The target is a flavin reductase from Micromonosporaceae.

Target sequence: MTSDGTFSAGTARLASPEHLPMRPLWLCRVCGQPWPCGRARLVLVTEYRDDPMSLFLYLAGLLHEAIDDLYQLNPSSTGAVRELFDRFLGWPARRHGVTGPTTQG

Starting binder, a nanobody numbered sequentially along its chain: DVQLVESGGGLVQAGGSLRLSCAASGFSISTSLMYWGRQAPGKGREWVSFILGRSGLTAYASSVKGRFTISRDNAKNTLYLQMNNLKPEDTALYYCAKLSPSFEKPPTRSWGQGTQVTVSS

Predicted complex (target, then binder):
Amino acid sequence: MTSDGTFSAGTARLASPEHLPMRPLWLCRVCGQPWPCGRARLVLVTEYRDDPMSLFLYLAGLLHEAIDDLYQLNPSSTGAVRELFDRFLGWPARRHGVTGPTTQG
Amino acid sequence: DVQLVESGGGLVQAGGSLRLSCAASGFSISTSLMYWGRQAPGKGREWVSFILGRSGLTAYASSVKGRFTISRDNAKNTLYLQMNNLKPEDTALYYCAKLSPSFEKPPTRSWGQGTQVTVSS
Repeated sequence: MTSDGTFSAGTARLASPEHLPMRPLWLCRVCGQPWPCGRARLVLVTEYRDDPMSLFLYLAGLLHEAIDDLYQLNPSSTGAVRELFDRFLGWPARRHGVTGPTTQG
Repeated sequence: DVQLVESGGGLVQAGGSLRLSCAASGFSISTSLMYWGRQAPGKGREWVSFILGRSGLTAYASSVKGRFTISRDNAKNTLYLQMNNLKPEDTALYYCAKLSPSFEKPPTRSWGQGTQVTVSS
């Protein structure tokens, strides 16, 4: 066995436990915070540091699913869509100076 | 089988306009995340605009906001990009893509062969 798992997560195989979302509420399945949580954001920024377009598309795809889940839970929740948009897509642009999408439809 | 076929590219002078089309088959664009991307010579790929399937919510890269408009015709299963006030830096191969989200990275993508847009000064 490896010495008590002091190996970094990178050498302990792929990312288990990962800070991944739990649907349909999109909370982090490790820490319970709204996903992407602080840990998830750090991992994503590190993994995609040389490819911000792929990070943006990854998050846009998950936002698409989160909006569908929101409408399934509460079809009248139009106000929460903008919060989800900002939560998923607003932070990568600020953190890396990359221009992200606007919230205008 | 998913197919995406772009058209409408060409040579245009700065300040001009073009409308790109992306004919989709094998799936419904009305429920899919669709986007336009571009790749200029010697540069990496960049996203331009997307439209979320269920909600119809649109978003744009800041470099094109106010000049480009994404739209779709669900009856024709066709995605559009109206490009106005074109600049030489908009010169690129433009492609449309369907994004299939995944919690695993990277997301699955299907895209067309692209249509060339060349903007002369």

All structures, and the effect of every replacement, are computed predictions rather than measurements.

The first candidate carries p.Gly53Asp in the binder's CDR2, where the glycine backbone hydrogen-bonds to target His64. Predicted binding deteriorates sharply, and the starting design remains the parent sequence. The variant cannot be placed reliably on the target. A backbone this close to the histidine probably leaves little room for a side chain, particularly a charged one.

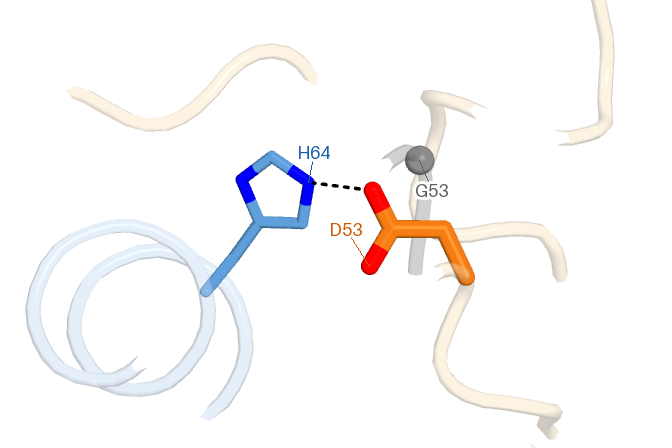
The p.Gly53Asp site, with the old residue in gray, the new one in orange and target His64 in blue. Throughout, dashed lines are the polar contacts of just the one model drawn; the description keeps to bonds found in a majority of the models.

The replacement p.Thr31Asp alters a CDR1 threonine that grazes target His64. Swapping it in is expected to leave an equally good binder, and it is not kept. The aspartate hydrogen-bonds to the histidine through its backbone, an interaction that does not call for a carboxylate.

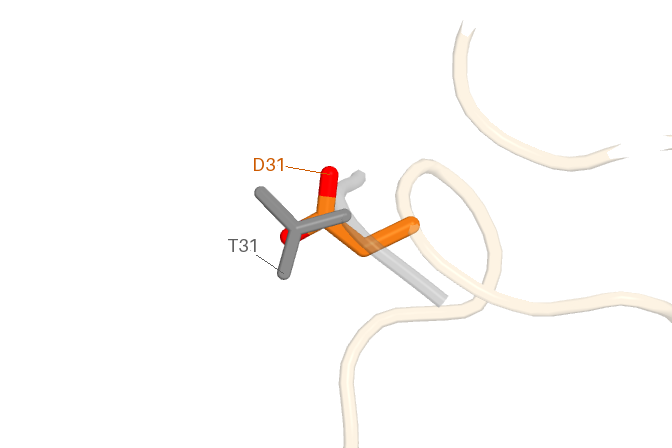
The p.Thr31Asp site, with no target residue near enough to be drawn.

Also in CDR1, p.Leu33Asn replaces a leucine resting on target Ala60 and His64. This variant is predicted to bind far worse, and no dependable binding geometry emerges. Asparagine is close to leucine in size, so the likely cost is burying a polar amide against the target helix.

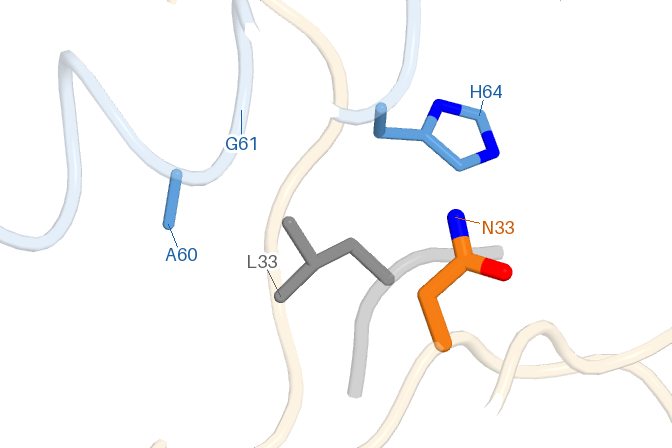
The p.Leu33Asn replacement beside target Ala60, Gly61 and His64.

In p.Thr58Lys, the outgoing CDR2 threonine lightly touches target Thr102 and Gln104. Modelled binding remains comparable, and the parent sequence stands. The lysine only skims the target's tail, from Thr102 to Gly105, while binder Phe50 loses contact with target Ala60. Such glancing contact with a chain end probably contributes little.

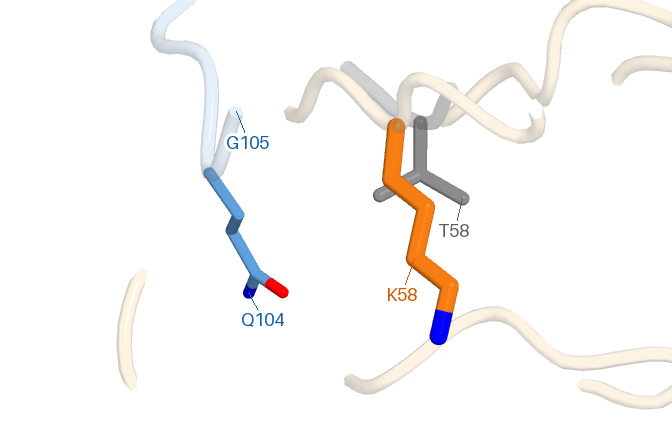
The p.Thr58Lys replacement near target Gln104 and Gly105.

The candidate p.Phe50Tyr adds a hydroxyl to a CDR2 ring that lies against target Phe56, Ala60 and Leu89. The swap is expected to leave a much weaker binder. No reliable complex is obtained, but the original surroundings suggest a reason: a hydroxyl entering this nonpolar patch would shed water without finding a hydrogen-bond partner.

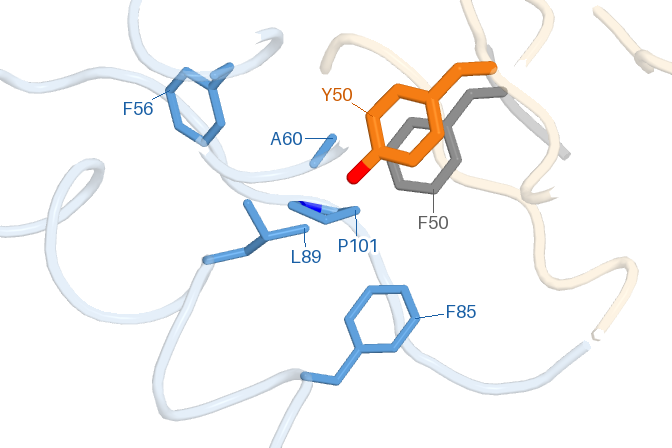
The p.Phe50Tyr replacement among target Phe56, Ala60, Phe85 and Leu89.

Nearby, p.Leu52Phe enlarges a CDR2 side chain that contacts target Leu63 and His64. The variant is predicted to bind about equally, so leucine stays. The ring keeps both partners and adds target Ala60 and Phe85. Binder Phe50 and Pro107 also reach target Leu57, but Phe50 gives up target Leu89, suggesting that the packing is rearranged without becoming better.

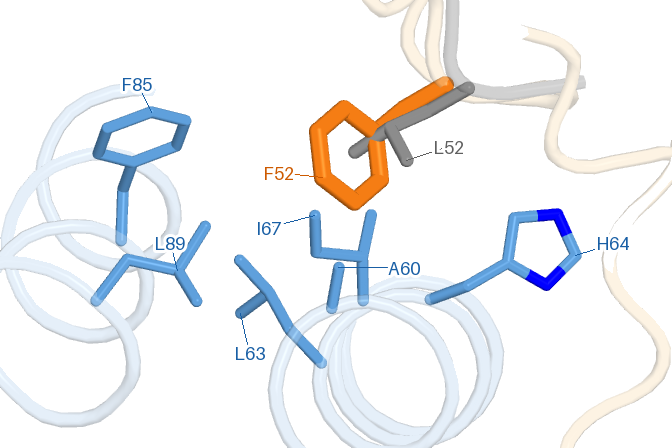
The p.Leu52Phe replacement with target Ala60, Leu63, His64 and Phe85.

In CDR3, p.Glu104Val removes a charged side chain that brushes target Tyr58. Computed binding remains comparable, and the replacement is set aside. Valine finds no consistent partner. Elsewhere, binder Tyr35 gains contact with target Met53 and binder Gly53 loses its hydrogen bond to target His64, changes that may offset each other.

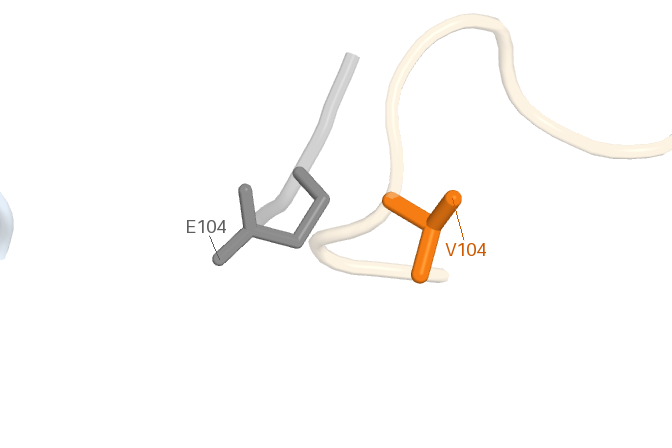
The p.Glu104Val site, with no target residue within drawing distance.

With p.Leu33Phe, an aromatic ring replaces the CDR1 leucine that meets target Ala60 and His64. Swapping it in is predicted to give a stronger binder, and this candidate becomes the parent sequence. Phenylalanine retains both contacts and adds target Gly61. Glycine leaves a shallow, open spot on a helix, which a flat nonpolar ring plausibly covers better than a branched side chain.

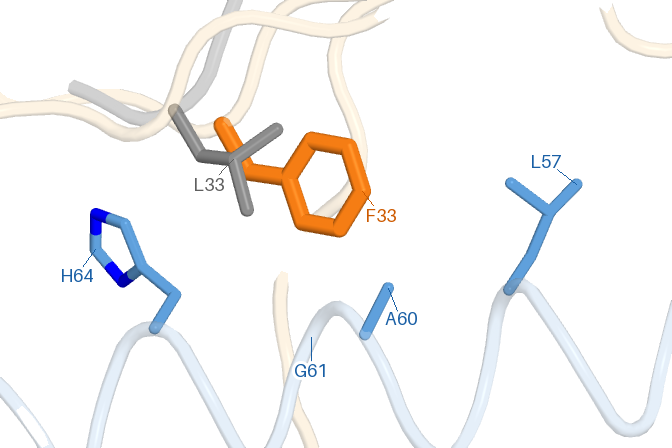
The p.Leu33Phe replacement against target Leu57, Ala60, Gly61 and His64.

On that background, p.Arg109Ile exchanges a CDR3 arginine in marginal contact with target Ser54 and Leu57. The variant is predicted to bind better, and Ile109 is carried forward with Phe33. Isoleucine merely grazes target Leu57, so the contacts do not explain the gain. An effect on the shape of the loop is one possibility.

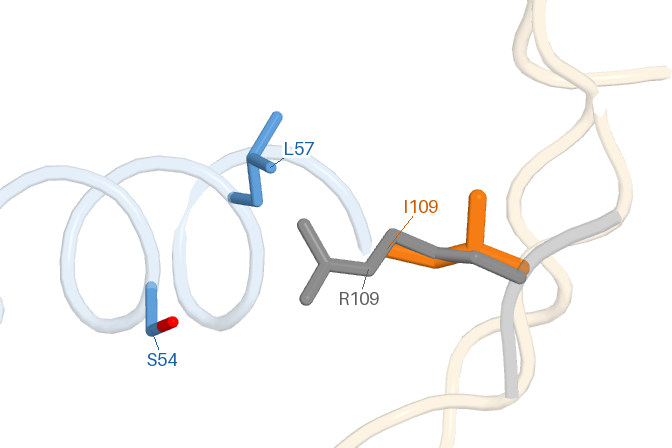
The p.Arg109Ile replacement near target Ser54 and Leu57.

The replacement p.Pro101Thr removes a CDR3 proline seated on target Gly61 and Glu65. Predicted binding deteriorates. Threonine keeps only the glycine contact, while binder Phe103 loses a backbone hydrogen bond to target Tyr58 and binder Lys105 no longer packs against target Glu47. These losses along the loop suggest that proline's constrained backbone helps position its neighbours.

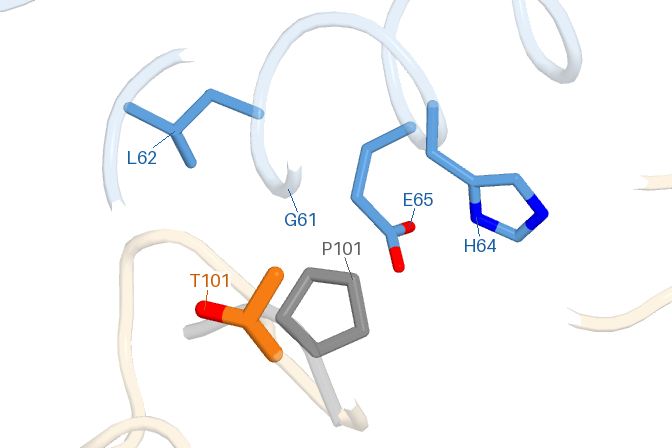
The p.Pro101Thr replacement beside target Gly61, Leu62, His64 and Glu65.

The candidate p.Phe103Ile changes a CDR3 residue that contacts target Pro21, Trp26 and Leu62 and hydrogen-bonds through its backbone to target Tyr58. The swap is expected to strengthen binding, and it joins the parent sequence. Isoleucine keeps the hydrogen bond and settles against target Leu20, Pro21, Arg23 and Trp26, leaving Leu62. Its branched shape may fit this target loop better. Binder Lys105 loses its packing with target Glu47 and Tyr48 and its salt bridge to Glu47, so those interactions appear dispensable.

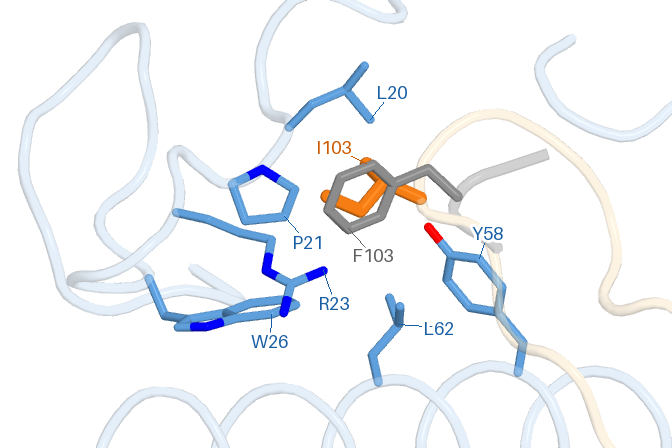
The p.Phe103Ile replacement among target Leu20, Pro21, Arg23, Trp26, Tyr58 and Leu62.

Next door, p.Ser102Asp puts a charge where serine only brushes target Tyr58 and Leu62. The variant is modelled as binding about equally and is not retained. Aspartate makes the same faint contacts, consistent with a peripheral position, although binder Trp47 loses target Met53 and binder Phe50 loses target Ala60.

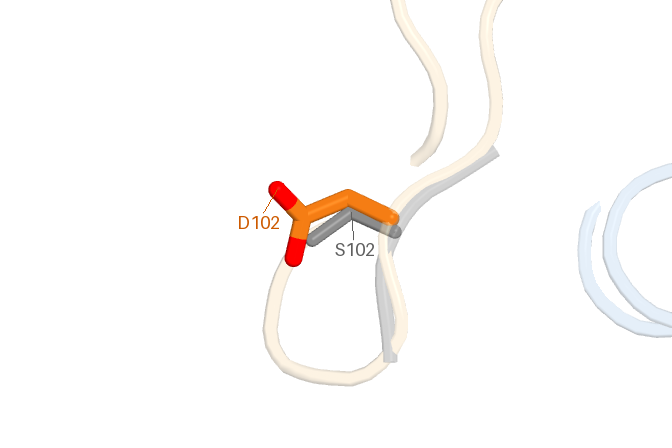
The p.Ser102Asp site, with no target residue close enough to show.

The replacement p.Glu104Asp shortens a CDR3 glutamate that, in the current parent sequence, rests on target Leu20. Predicted binding remains comparable, and glutamate stays. Aspartate scarcely reaches the leucine. Together with the earlier valine, this suggests that the side chain here contributes little.

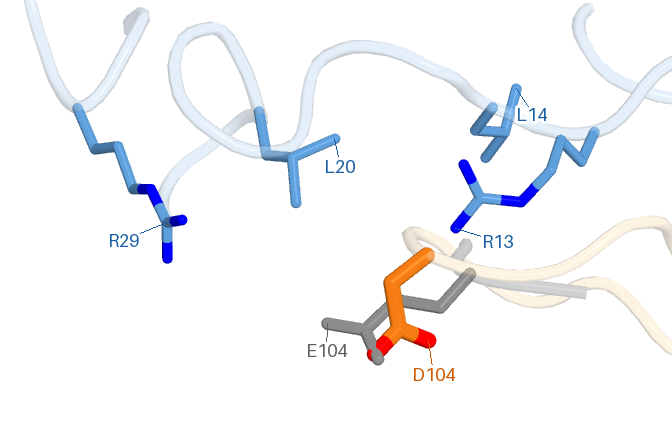
The p.Glu104Asp replacement near target Arg13, Leu14, Leu20 and Arg29.

In p.Phe33Trp, an indole replaces the CDR1 ring covering target Ala60, Gly61 and His64. Swapping it in is expected to leave a far weaker binder. Tryptophan misses Gly61, and binder Phe50, Leu52 and Leu57 lose their respective contacts with target Ala60, Leu63 and Phe85. The larger ring probably props CDR2 away from the surface.

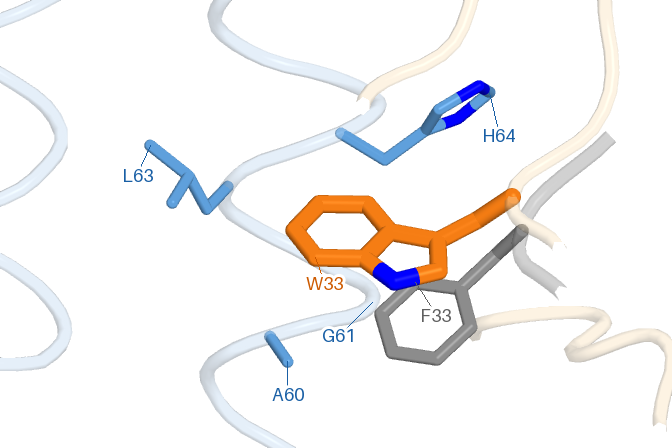
The p.Phe33Trp replacement against target Ala60, Gly61, Leu63 and His64.

The candidate p.Leu99Asp replaces a CDR3 leucine that leans on target Leu57. This variant is predicted to bind worse. Aspartate has no stable target contact, and binder Pro107 loses target Tyr58, although binder Ile103 gains target Leu62. A short carboxylate that favors water is presumably a poor substitute in a contact between two leucines.

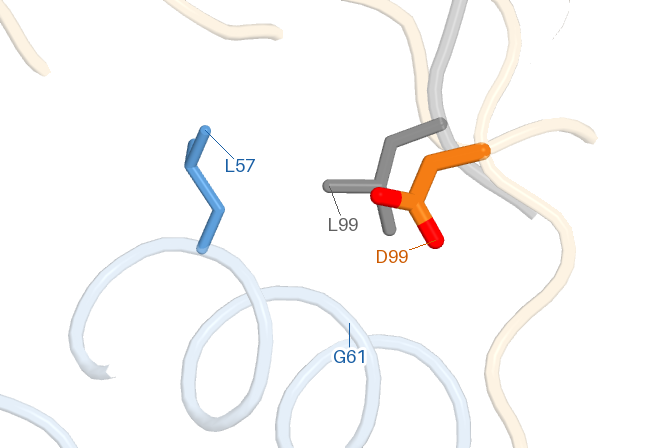
The p.Leu99Asp replacement beside target Leu57 and Gly61.

With p.Phe33Thr, a small polar residue takes the place of the ring on target Ala60, Gly61 and His64. Computed binding deteriorates greatly. Threonine touches His64 and hydrogen-bonds to it, but reaches neither of the other residues. The new bond apparently cannot repay the lost nonpolar coverage.

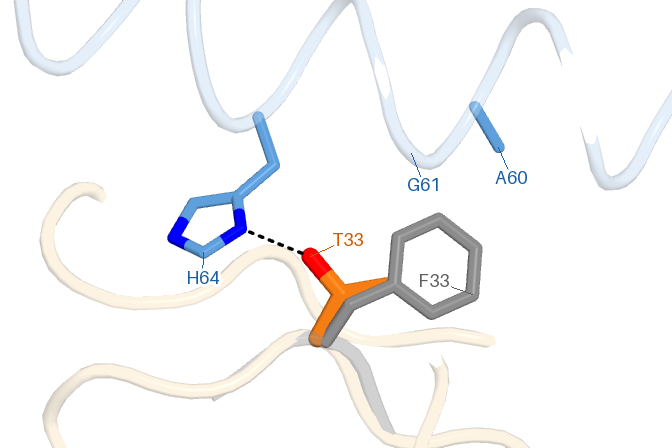
The p.Phe33Thr replacement with target Ala60, Gly61 and His64.

The adjacent replacement p.Ser32Gln lengthens a CDR1 residue at the fringe of target His64. The swap is expected to leave an equally good binder and is not adopted. Glutamine makes similarly slight contact, so its extra length seems to go unused. Binder Trp47 loses target Met53 without evident cost.

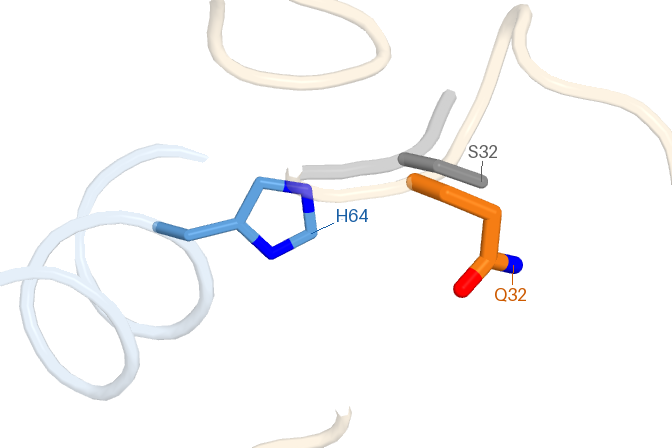
The p.Ser32Gln replacement near target His64.

In p.Pro101Tyr, an aromatic residue replaces the CDR3 proline lying on target Gly61 and Glu65. The variant is predicted to bind far worse. Tyrosine contacts target Tyr58, Gly61 and Leu62, and binder Lys65 gains a hydrogen bond to target Thr102. However, the contact with target Glu65 disappears and binder Ile103 loses target Leu20. As with threonine, removing proline probably unsettles the loop, and the added bulk may compound the effect.

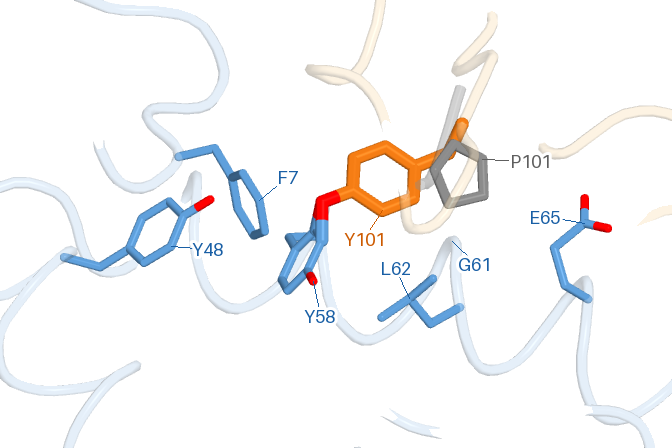
The p.Pro101Tyr replacement among target Tyr58, Gly61, Leu62 and Glu65.

The candidate p.Phe33Tyr adds a hydroxyl to the CDR1 ring that spans target Ala60, Gly61 and His64. Modelled binding deteriorates sharply. Tyrosine keeps those partners, but the binder shifts on the target, and its Ile103 picks up target Leu62. The contacts alone do not explain the loss, though the shift suggests that the hydroxyl does not fit the original arrangement.

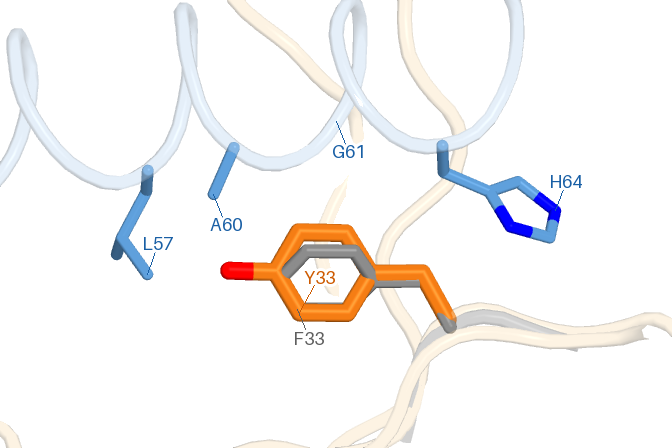
The p.Phe33Tyr replacement against target Leu57, Ala60, Gly61 and His64.

The best design of the series combines p.Leu33Phe, p.Phe103Ile and p.Arg109Ile. It is predicted to bind far better than the starting design, with moderate confidence in the modelled interface.

Final sequence: DVQLVESGGGLVQAGGSLRLSCAASGFSISTSFMYWGRQAPGKGREWVSFILGRSGLTAYASSVKGRFTISRDNAKNTLYLQMNNLKPEDTALYYCAKLSPSIEKPPTISWGQGTQVTVSS

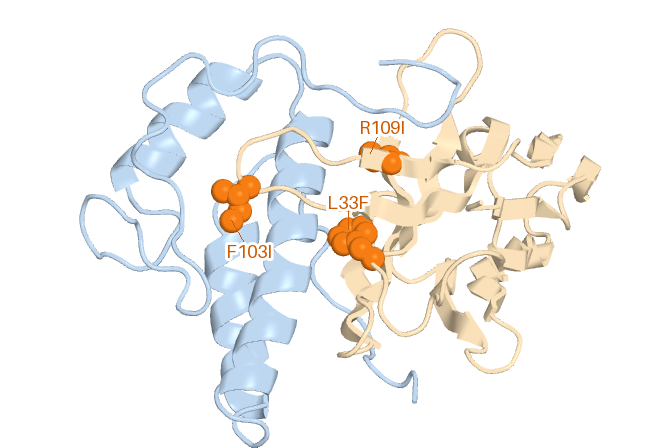
The whole final complex, with the target in pale blue, the binder in pale orange and the side chains that differ from the start as orange spheres.

The predictions favor a closely fitted, largely nonpolar surface over the target helix from Met53 to Asp68. At binder position 33, phenylalanine best covers target Ala60, Gly61 and His64. Leucine serves less well, and asparagine, threonine, tyrosine and tryptophan are all strongly disfavored. Binder Phe50, facing target Phe56, Ala60 and Leu89, is likewise best left without a hydroxyl. Binder Gly53 brings the backbone up to target His64, while position 52 accepts leucine or phenylalanine. Binder Tyr35, Trp47, Arg54, Leu57, Ala59 and Pro107 also pack against the target, but their preferences are untested.

In the binder's CDR3, the predictions favor nonpolar Leu99 against target Leu57, rigid Pro101 over target Gly61 and Glu65, and branched Ile103 against the target loop from Leu20 to Trp26. Isoleucine is also preferred to arginine at position 109, for reasons that remain unclear. The replacements tried at binder positions 31, 32, 58, 102 and 104 make little difference. The changes to avoid are aspartate at 53 or 99, loss of the proline at 101, added polarity at 33 or 50, and a ring larger than phenylalanine's at 33.